Target, a RiboL-PSP-HEPN domain-containing protein from Lachnospiraceae: MPSKAYKTFQKNLNQVNKLIETYNHELERNSGRGKKSLDHLTRAGLIFLCSSFEVYVESVIYETGNFITRKIYQPKKLPMEAKKTISDAVKKEKNDISPILFYDDWKEYYRKLIYYDIKKLNTPKVQNIQQLFKNYFGISENEIDDTAFPFKSLDDIISTRGDVAHNIYSEKYLRKGKLLEYVDTIKACVLEMDKLLYK

Starting design, a 78-residue minibinder: MAISSRLAKHMALMELAMKFVKLVIKKSRSSNDSESKALEKEIDDLDKEIDNVFSSFDKSIEEEEDEDEDEDRRRRRR

In silico complex, binder last:
């Protein structure tokens, strides 16, 4: 069953699809000639698409963390990598967390660690996503690599969003075909991530 | 759990991007020079707002990390 984060992403993706439909309609209305004002629609679409993806990533990780704390009553049942992550954090922070961790409050501590690592996630690059999935959910880096075809393009897409967001006088507009390619790539990334978390 | 500053900023970017699209389309359909100039200014102001949100997002992350580290250090001394 897909995550709530996935369902929200689908709704946001529909807005990008409607933007593209609107772009096509306005282009036909102008007899197929591009107007200068229309060359910004695809740039706005890319900004929306990339932020929708960033919302999905943060949301699905929190949702998965919450799901795990509802399904697992004892921390010994966590994936080995998640137990190691918690154990390493406890050793680093002092003894006053340990008694709470092994009783009812371990769930709050686990979610707190996820929150701090998400807070440090500046850009959702593939390596950072892989590390979070391993450290908290026990999903090996190879599982993401085995589905990694769409993820190889992800970093380039987010870099292009950065260029578009900071450069209003860019000489190069984003072609509709390129935006469609980015939509397909982001959609595939989200689908594969959700499958790994909610098989 | 509370919405993080990072998540809130991306939700704001999504809203601003769609507002930007609406203004661009409205300007594209305008045949009135005065209206078109007013819309152009709104679009330019919105583009600056999007840039500001995106730039402040990166700066806010750096500041939060520094503050958390200082707070942890002070707590350990007590």
């Amino acid at each position: 069953m897909p995550s709530k984060a996935y369902k929200t992403f689908q709704k946001n993706l529909n807005q990008v699809n409607k933007l593209i439909e609107t772009y096509n309609h306005e282009l036909e209305r102008n007899s197929g000639r591009g107007k200068k004002s229309l060359d910004h629609l695809t740039r706005a679409g890319l900004i929306f698409l990339c932020s929708s993806f960033e919302v999905y990533v943060e949301s699905v990780i929190y949702e998965t963390g919450n799901f795990i704390t509802r399904k697992i009553y004892q921390p010994k049942k966590l994936p080995m990598e998640a137990k190691k992550t918690i154990s390493d954090a406890v050793k680093k922070e002092k003894n006053d967390i340990s008694p709470i961790l092994f009783y009812d409050d371990w769930k709050e501590y686990y979610r707190k660690l996820i929150y701090y690592d998400i807070k440090k996630l500046n850009t959702p690059k593939v390596q950072n996503i892989q590390q979070l999935f391993k450290n908290y959910f026990g999903i090996s880096e190879n599982e993401i690599d085995d589905t990694a075809f769409p993820f190889k393009s992800l970093d380039d897409i987010i870099s292009t969003r950065g260029d578009v967001a900071h450069n209003i006088y860019s000489e190069k507009y984003l072609r509709k075909g390129k935006l469609l390619e980015y939509v397909d790539t982001i959609k595939a990334c989200v689908l594969e991530m959700d499958k790994l978390l909610y098989k | 759990m509370a919405i993080s500053s990072r998540l809130a900023k991306h939700m704001a970017l999504m809203e601003l991007a769609m507002k930007f699209v609406k203004l661009v389309i409205k300007k594209s359909r305008s045949s009135n020079d005065s209206e078109s100039k007013a819309l152009e200014k709104e679009i330019d102001d919105l583009d600056k707002e999007i840039d500001n949100v995106f730039s402040s997002f990166d700066k806010s992350i750096e500041e939060e990390e520094d503050e958390d580290e200082d707070e942890d250090r002070r707590r350990r001394r007590r």

The site is mostly helical. At one end lie the target's acidic E54 and E58, beside a loop carrying L121 and N122. The middle offers nonpolar L19, L41, A44, I47 and F48, with polar residues such as H40, R43, R161 and H166 around them. The binder lays its first helix along this surface and adds contacts from its second. Nothing here is measured in a lab: structures and outcomes alike are computed predictions.

Trial 1 makes A17E/D58W, and predicted binding is much worse than that of the starting design. The binder's A17, in the first helix, originally rests against target F48, while its D58, in the second, only grazes target N122. The variant cannot be placed reliably on the target. A charge beside an aromatic ring may be costly, though the bulky tryptophan could also be responsible.

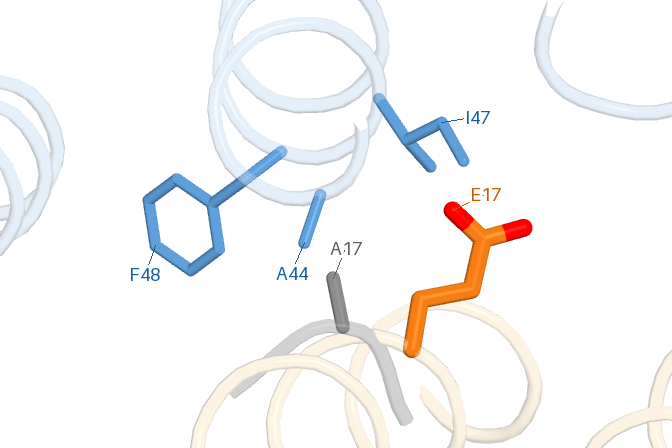
A17E, laid onto the earlier pose near target A44, I47 and F48, with the old side chain gray, the new one orange and target residues blue. The close-ups each come from a single predicted structure, whose polar contacts are dashed; some don't hold up in repeat predictions, and the text doesn't count them.

With A17E/D47E in trial 2, the binder likely ranks far below the starting design. E17 gives up target F48 for a salt bridge with target R43, a hydrogen bond to H40 and packing against H40 and A44. Binder position 47, in the second helix, goes from brushing target I168 to having no lasting contact. The binder shifts, and its M1 and S4 lose their hold on target Y62 and E58. The new polar contacts apparently fail to repay that displacement.

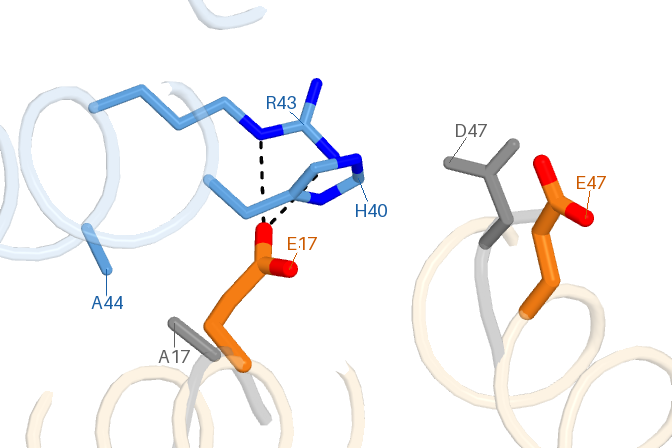
A17E/D47E near target H40, R43 and A44, with the old binder laid onto the new pose.

In trial 3, A17L/D47I seems to hurt predicted binding badly. Both side chains are now nonpolar, yet no dependable pose emerges. Leucine should suit target F48 chemically, so there may be too little room at binder position 17, although the isoleucine's share is unknown.

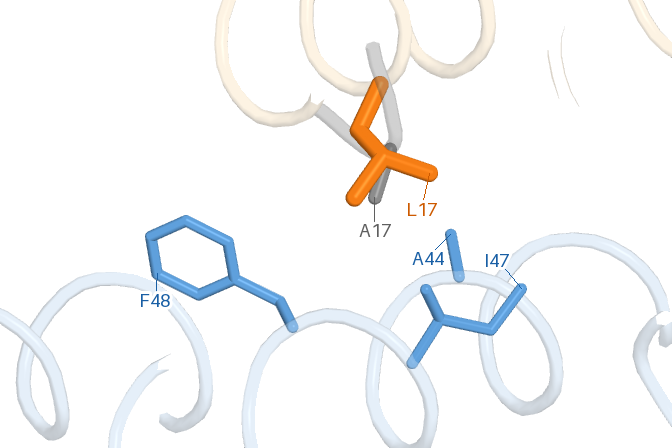
A17L beside target A44, I47 and F48.

Trial 4 makes S4N/D51G/F54E, and modelled engagement with the target likely fades. In the binder's opening loop, N4 loses the serine's hydrogen bond to target E58. In the second helix, G51 loses the aspartate's hydrogen bond to target H166, and glycine also tends to destabilize helices. E54 forms a salt bridge with target R161 and keeps packing against R161 and A165, but loses the phenylalanine's contact with G162. The added ion pair does not appear to offset these losses.

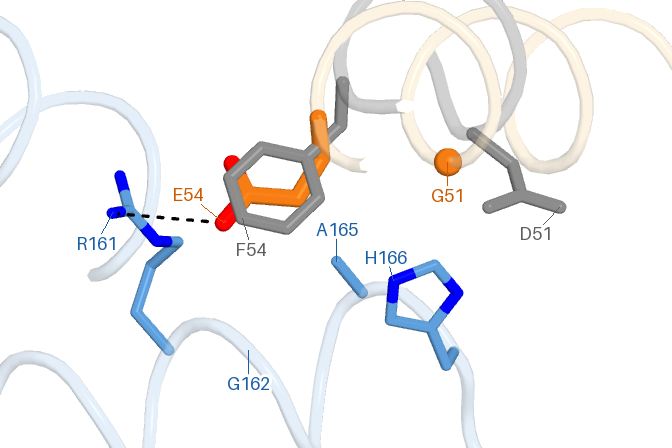
F54E and D51G near target R161, G162, A165 and H166.

After H10I/R29Q in trial 5, predicted binding is much worse than that of the starting design. The binder's H10, in the first helix, originally hydrogen-bonds to target S51 and E54, which an isoleucine side chain cannot do. Its R29, further along, pairs with target E26 but sits near the like-charged target R29. The variant has no trustworthy pose, and either loss of polar contacts could contribute.

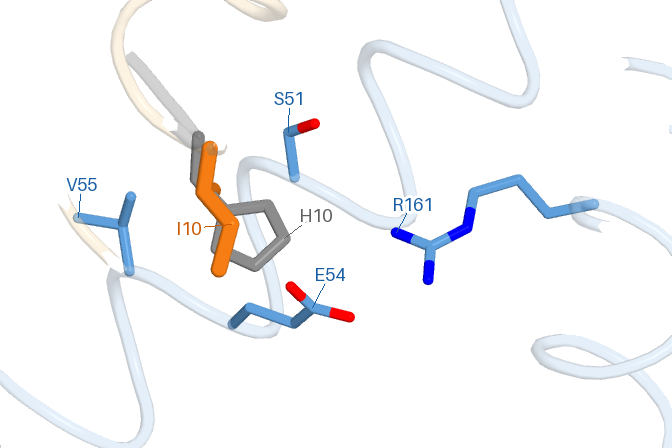
H10I among target S51, E54, V55 and R161.

With L7Y/F20I/I61H in trial 6, the binder likely ranks above the starting design. In the first helix, Y7 packs against target V55 and E58 as leucine did, while I20 only skims target H40 and A44, where phenylalanine leaned on H40. In the second, H61 keeps the contact with target N122. Elsewhere, binder M11 reaches target V55, binder I43 reaches H40 and binder S4 adds a backbone hydrogen bond to E58, although binder D51 lets go of H166. The helices may seat better overall, but no single replacement can be credited. All three carry forward into the best design so far.

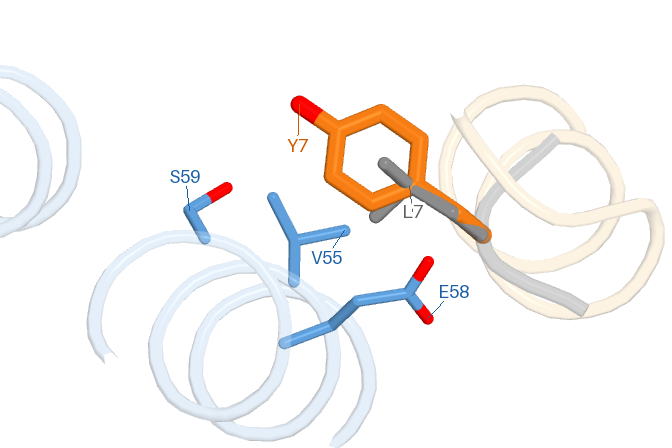
L7Y beside target V55, E58 and S59.

In trial 7, H10T/I43Q seems to hurt predicted binding severely, leaving no reliable pose. Threonine is polar but probably too short to reproduce the histidine's bonds to target S51 and E54. Like isoleucine, it is branched near the backbone and favors helices poorly. Glutamine also replaces the binder isoleucine that had just settled against target H40, so the cause remains ambiguous.

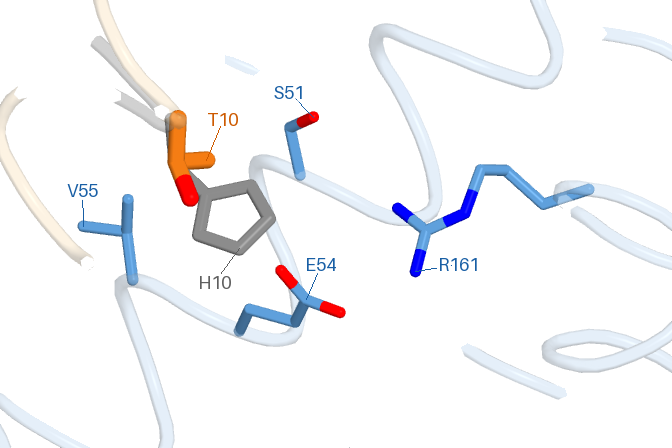
H10T among target S51, E54, V55 and R161.

Trial 8 makes R6I/A17D/D47E, and modelled engagement likely fades sharply. In the best design so far, binder R6, in the first helix, forms a salt bridge with target E54 and hydrogen-bonds to the backbone of L121 and N122. Isoleucine can do neither. Aspartate brings a charge to where binder A17 meets target A44 and F48, while glutamate lengthens binder D47, which now bonds to target H40 and R43. The variant finds no convincing pose, and either of the first two changes is a plausible cause.

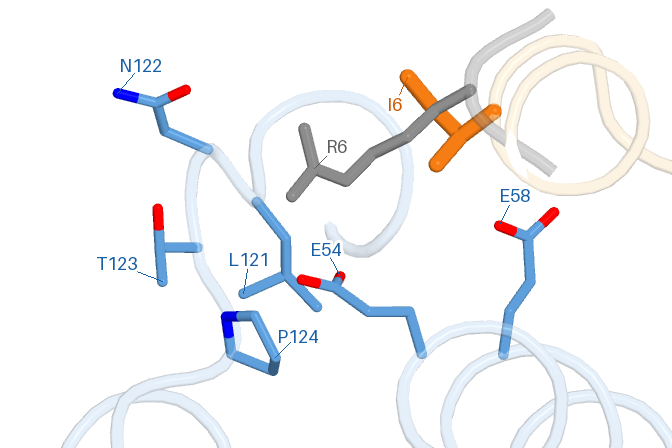
R6I, laid onto the earlier pose near target E54, E58, L121, N122, T123 and P124.

After L13K/V21T/E40R in trial 9, predicted binding is far worse than that of the best design so far. In the binder's first helix, L13 normally covers target I47, and V21 meets target L19 and L41. In its second, E40 forms a salt bridge with target K36. The replacements bring polarity to both nonpolar contacts and turn an attraction into a probable repulsion. With no credible pose, their effects cannot be separated.

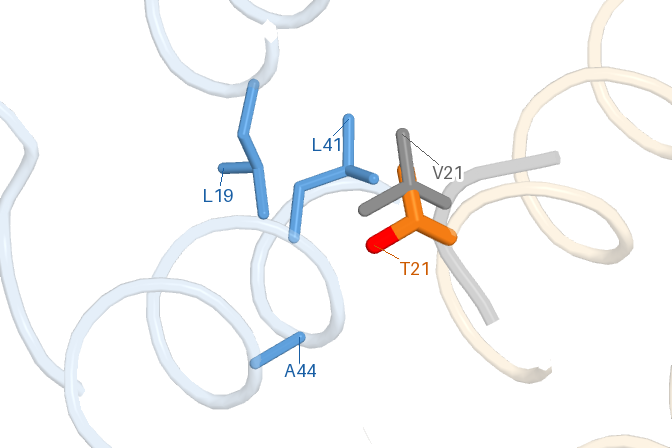
V21T near target L19, L41 and A44.

With A17T/V24L/D44F in trial 10, the binder likely ranks alongside the best design so far. T17 stays on target A44 and trades F48 for I47, suggesting that a small, uncharged side chain fits here. L24, in the first helix, adds target H40 to the valine's contact with L41. F44, in the second, finds no steady partner where aspartate brushed target K36 and H40. Binder I43 and I50 lose their packing on target H40 and I47, perhaps cancelling any gain. The replacements are not kept.

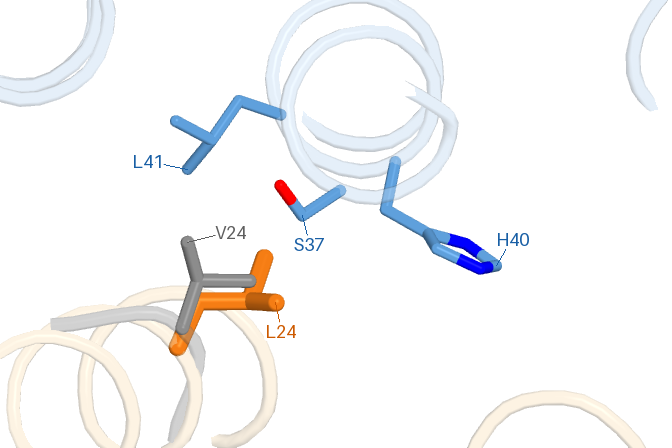
V24L near target S37, H40 and L41.

In trial 11, R6A/H10R/D47E seems not to matter for predicted binding. Binder A6 loses the arginine's bonds, but R10 takes them over, reaching target E54 and the backbone of L121 and N122. It also pairs with target E58, while giving up the histidine's bond to S51. Binder E47 retains the aspartate's links to target H40 and R43. An arginine can apparently serve the acidic patch from either position. The best design so far stays unchanged.

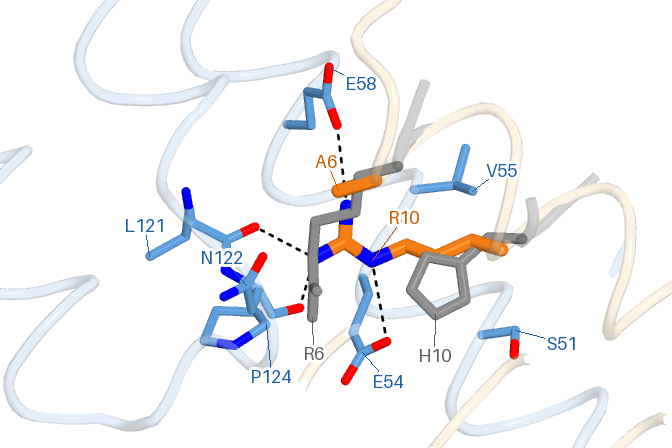
H10R and R6A near target S51, E54, V55, E58, L121, N122 and P124.

Trial 12 makes H10R/E40Q/E65L, and modelled engagement likely fades. Binder R10 makes the same contacts as in trial 11, but R6 is still present, loses its salt bridge with target E54 and bonds to the backbone of target K119. The arginines may be competing for one spot. Binder Q40 also loses the salt bridge to target K36, and L65, in the second helix, merely brushes target K119 where glutamate had no steady contact.

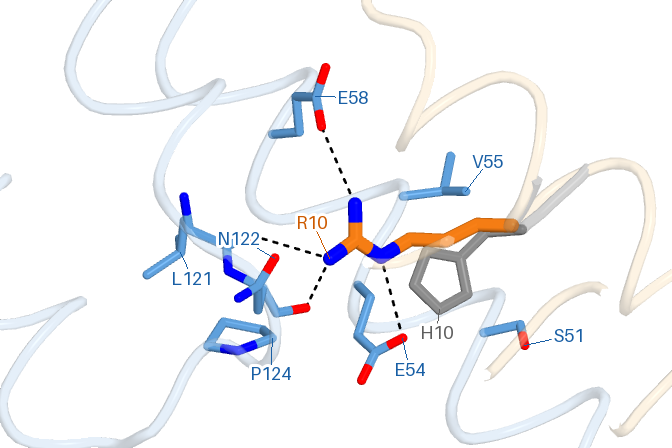
H10R near target S51, E54, V55, E58, L121, N122 and P124.

After I3Y/M18T in trial 13, predicted binding is on par with that of the best design so far. In the opening loop, Y3 packs against target E58 and Y62, where isoleucine hardly reached E58. In the first helix, T18 gives up most of the methionine's packing on target Q15 and F48, and binder H61 also leaves target N122. Gains and losses may balance, and neither replacement is kept.

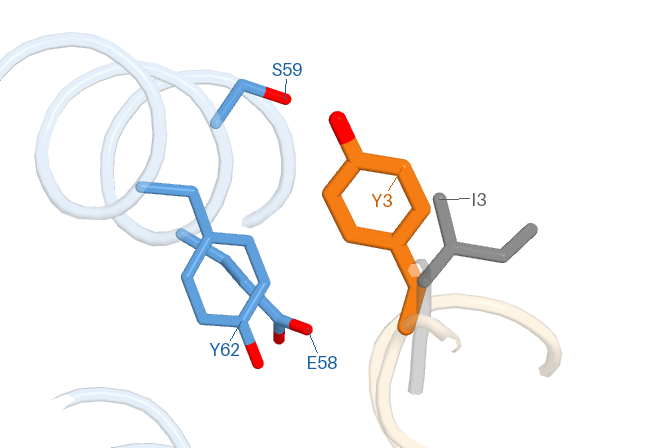
I3Y beside target E58, S59 and Y62.

With R29A/D47E in trial 14, the binder likely ranks above the best design so far. By this stage, binder R29 no longer pairs with target E26 but still sits near target R29. Alanine removes that like-charge encounter, and binder S28 gains a hydrogen bond to the target arginine. Binder E47 keeps its hydrogen bond to target H40 and salt bridge with R43, and now packs on H40 too. Relieved repulsion and a closer fit could both contribute, and both replacements carry forward.

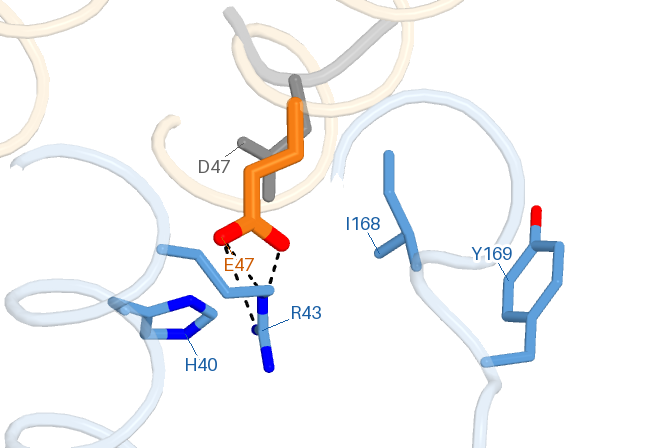
D47E near target H40, R43, I168 and Y169.

In trial 15, M1F/S36R seems not to matter for predicted binding. At the binder's tip, F1 rests on target Y62 as methionine did, and neighboring A2 gains contact with target Y115. In the second helix, R36 comes near the like-charged target R33, where serine had no steady contact. These effects may be minor or may cancel, and the replacements are dropped.

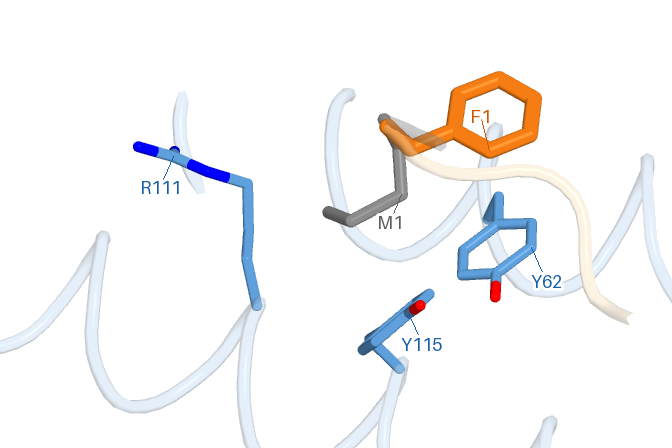
M1F near target Y62, R111 and Y115.

Trial 16 makes S4T/E40Q/R74L, and modelled engagement likely remains steady. Binder T4 preserves the serine's hydrogen bonds to target E58 and adds packing against E58, Y115 and K119. Binder Q40 loses the salt bridge with target K36 but still packs there and hydrogen-bonds to target H40. Position 74, late in the second helix, makes no lasting contact as either residue. Extra packing may offset the lost ion pair, and nothing is carried forward.

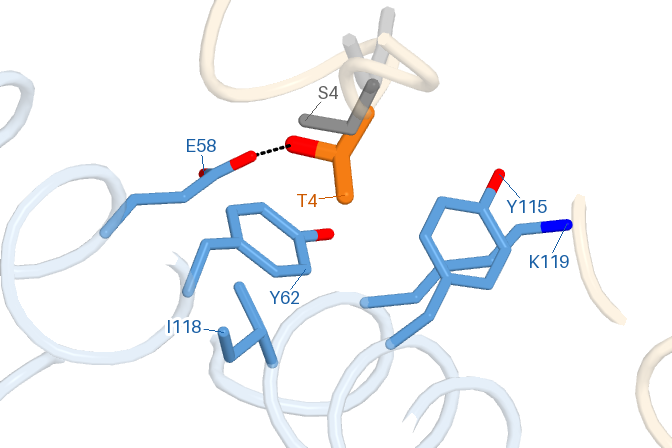
S4T near target E58, Y62, Y115, I118 and K119.

The best design overall comes from trial 14 and carries L7Y/F20I/R29A/D47E/I61H. It has a confidently modelled interface and is predicted to bind far better than the starting design.

Final design: MAISSRYAKHMALMELAMKIVKLVIKKSASSNDSESKALEKEIDDLEKEIDNVFSSFDKSHEEEEDEDEDEDRRRRRR

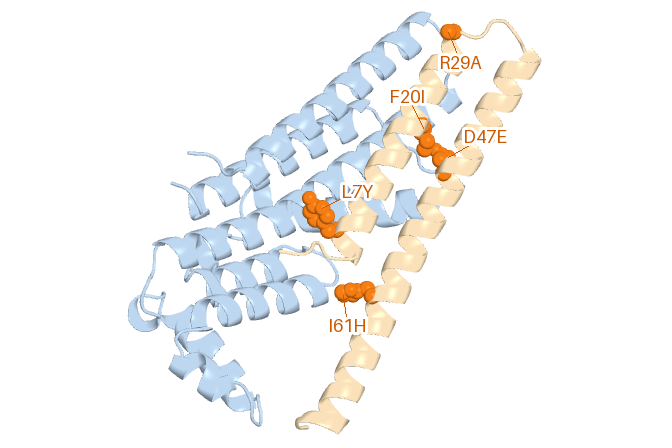
The final complex, with the target pale blue, the binder pale orange and side chains that differ from the start as orange spheres.

For this target, the predictions favor a first helix with a nonpolar face: binder Y7 and M11 on target V55, L13 on I47, M14 and M18 on F48, and V21 and V24 on L41. Binder position 17 is best kept small and uncharged, as alanine or threonine, since every variant with an acid or leucine there fares poorly.

At the acidic end, they favor serine or threonine at binder position 4 for target E58, and one arginine reaching target E54 and the nearby loop. R6 with H10 provides this, as does A6 with R10. Arginine at both positions, or isoleucine or threonine at 10, appears only in poorer variants.

On the second helix, the favored design offers glutamates at 40 and 47 to target K36, H40 and R43, I43 to target H40, and F54 to target R161 and A165. The predictions also lean against a positive charge facing target R29 and against polar side chains at binder positions 13 and 21. Because every trial combines replacements, these preferences for individual positions remain inferences.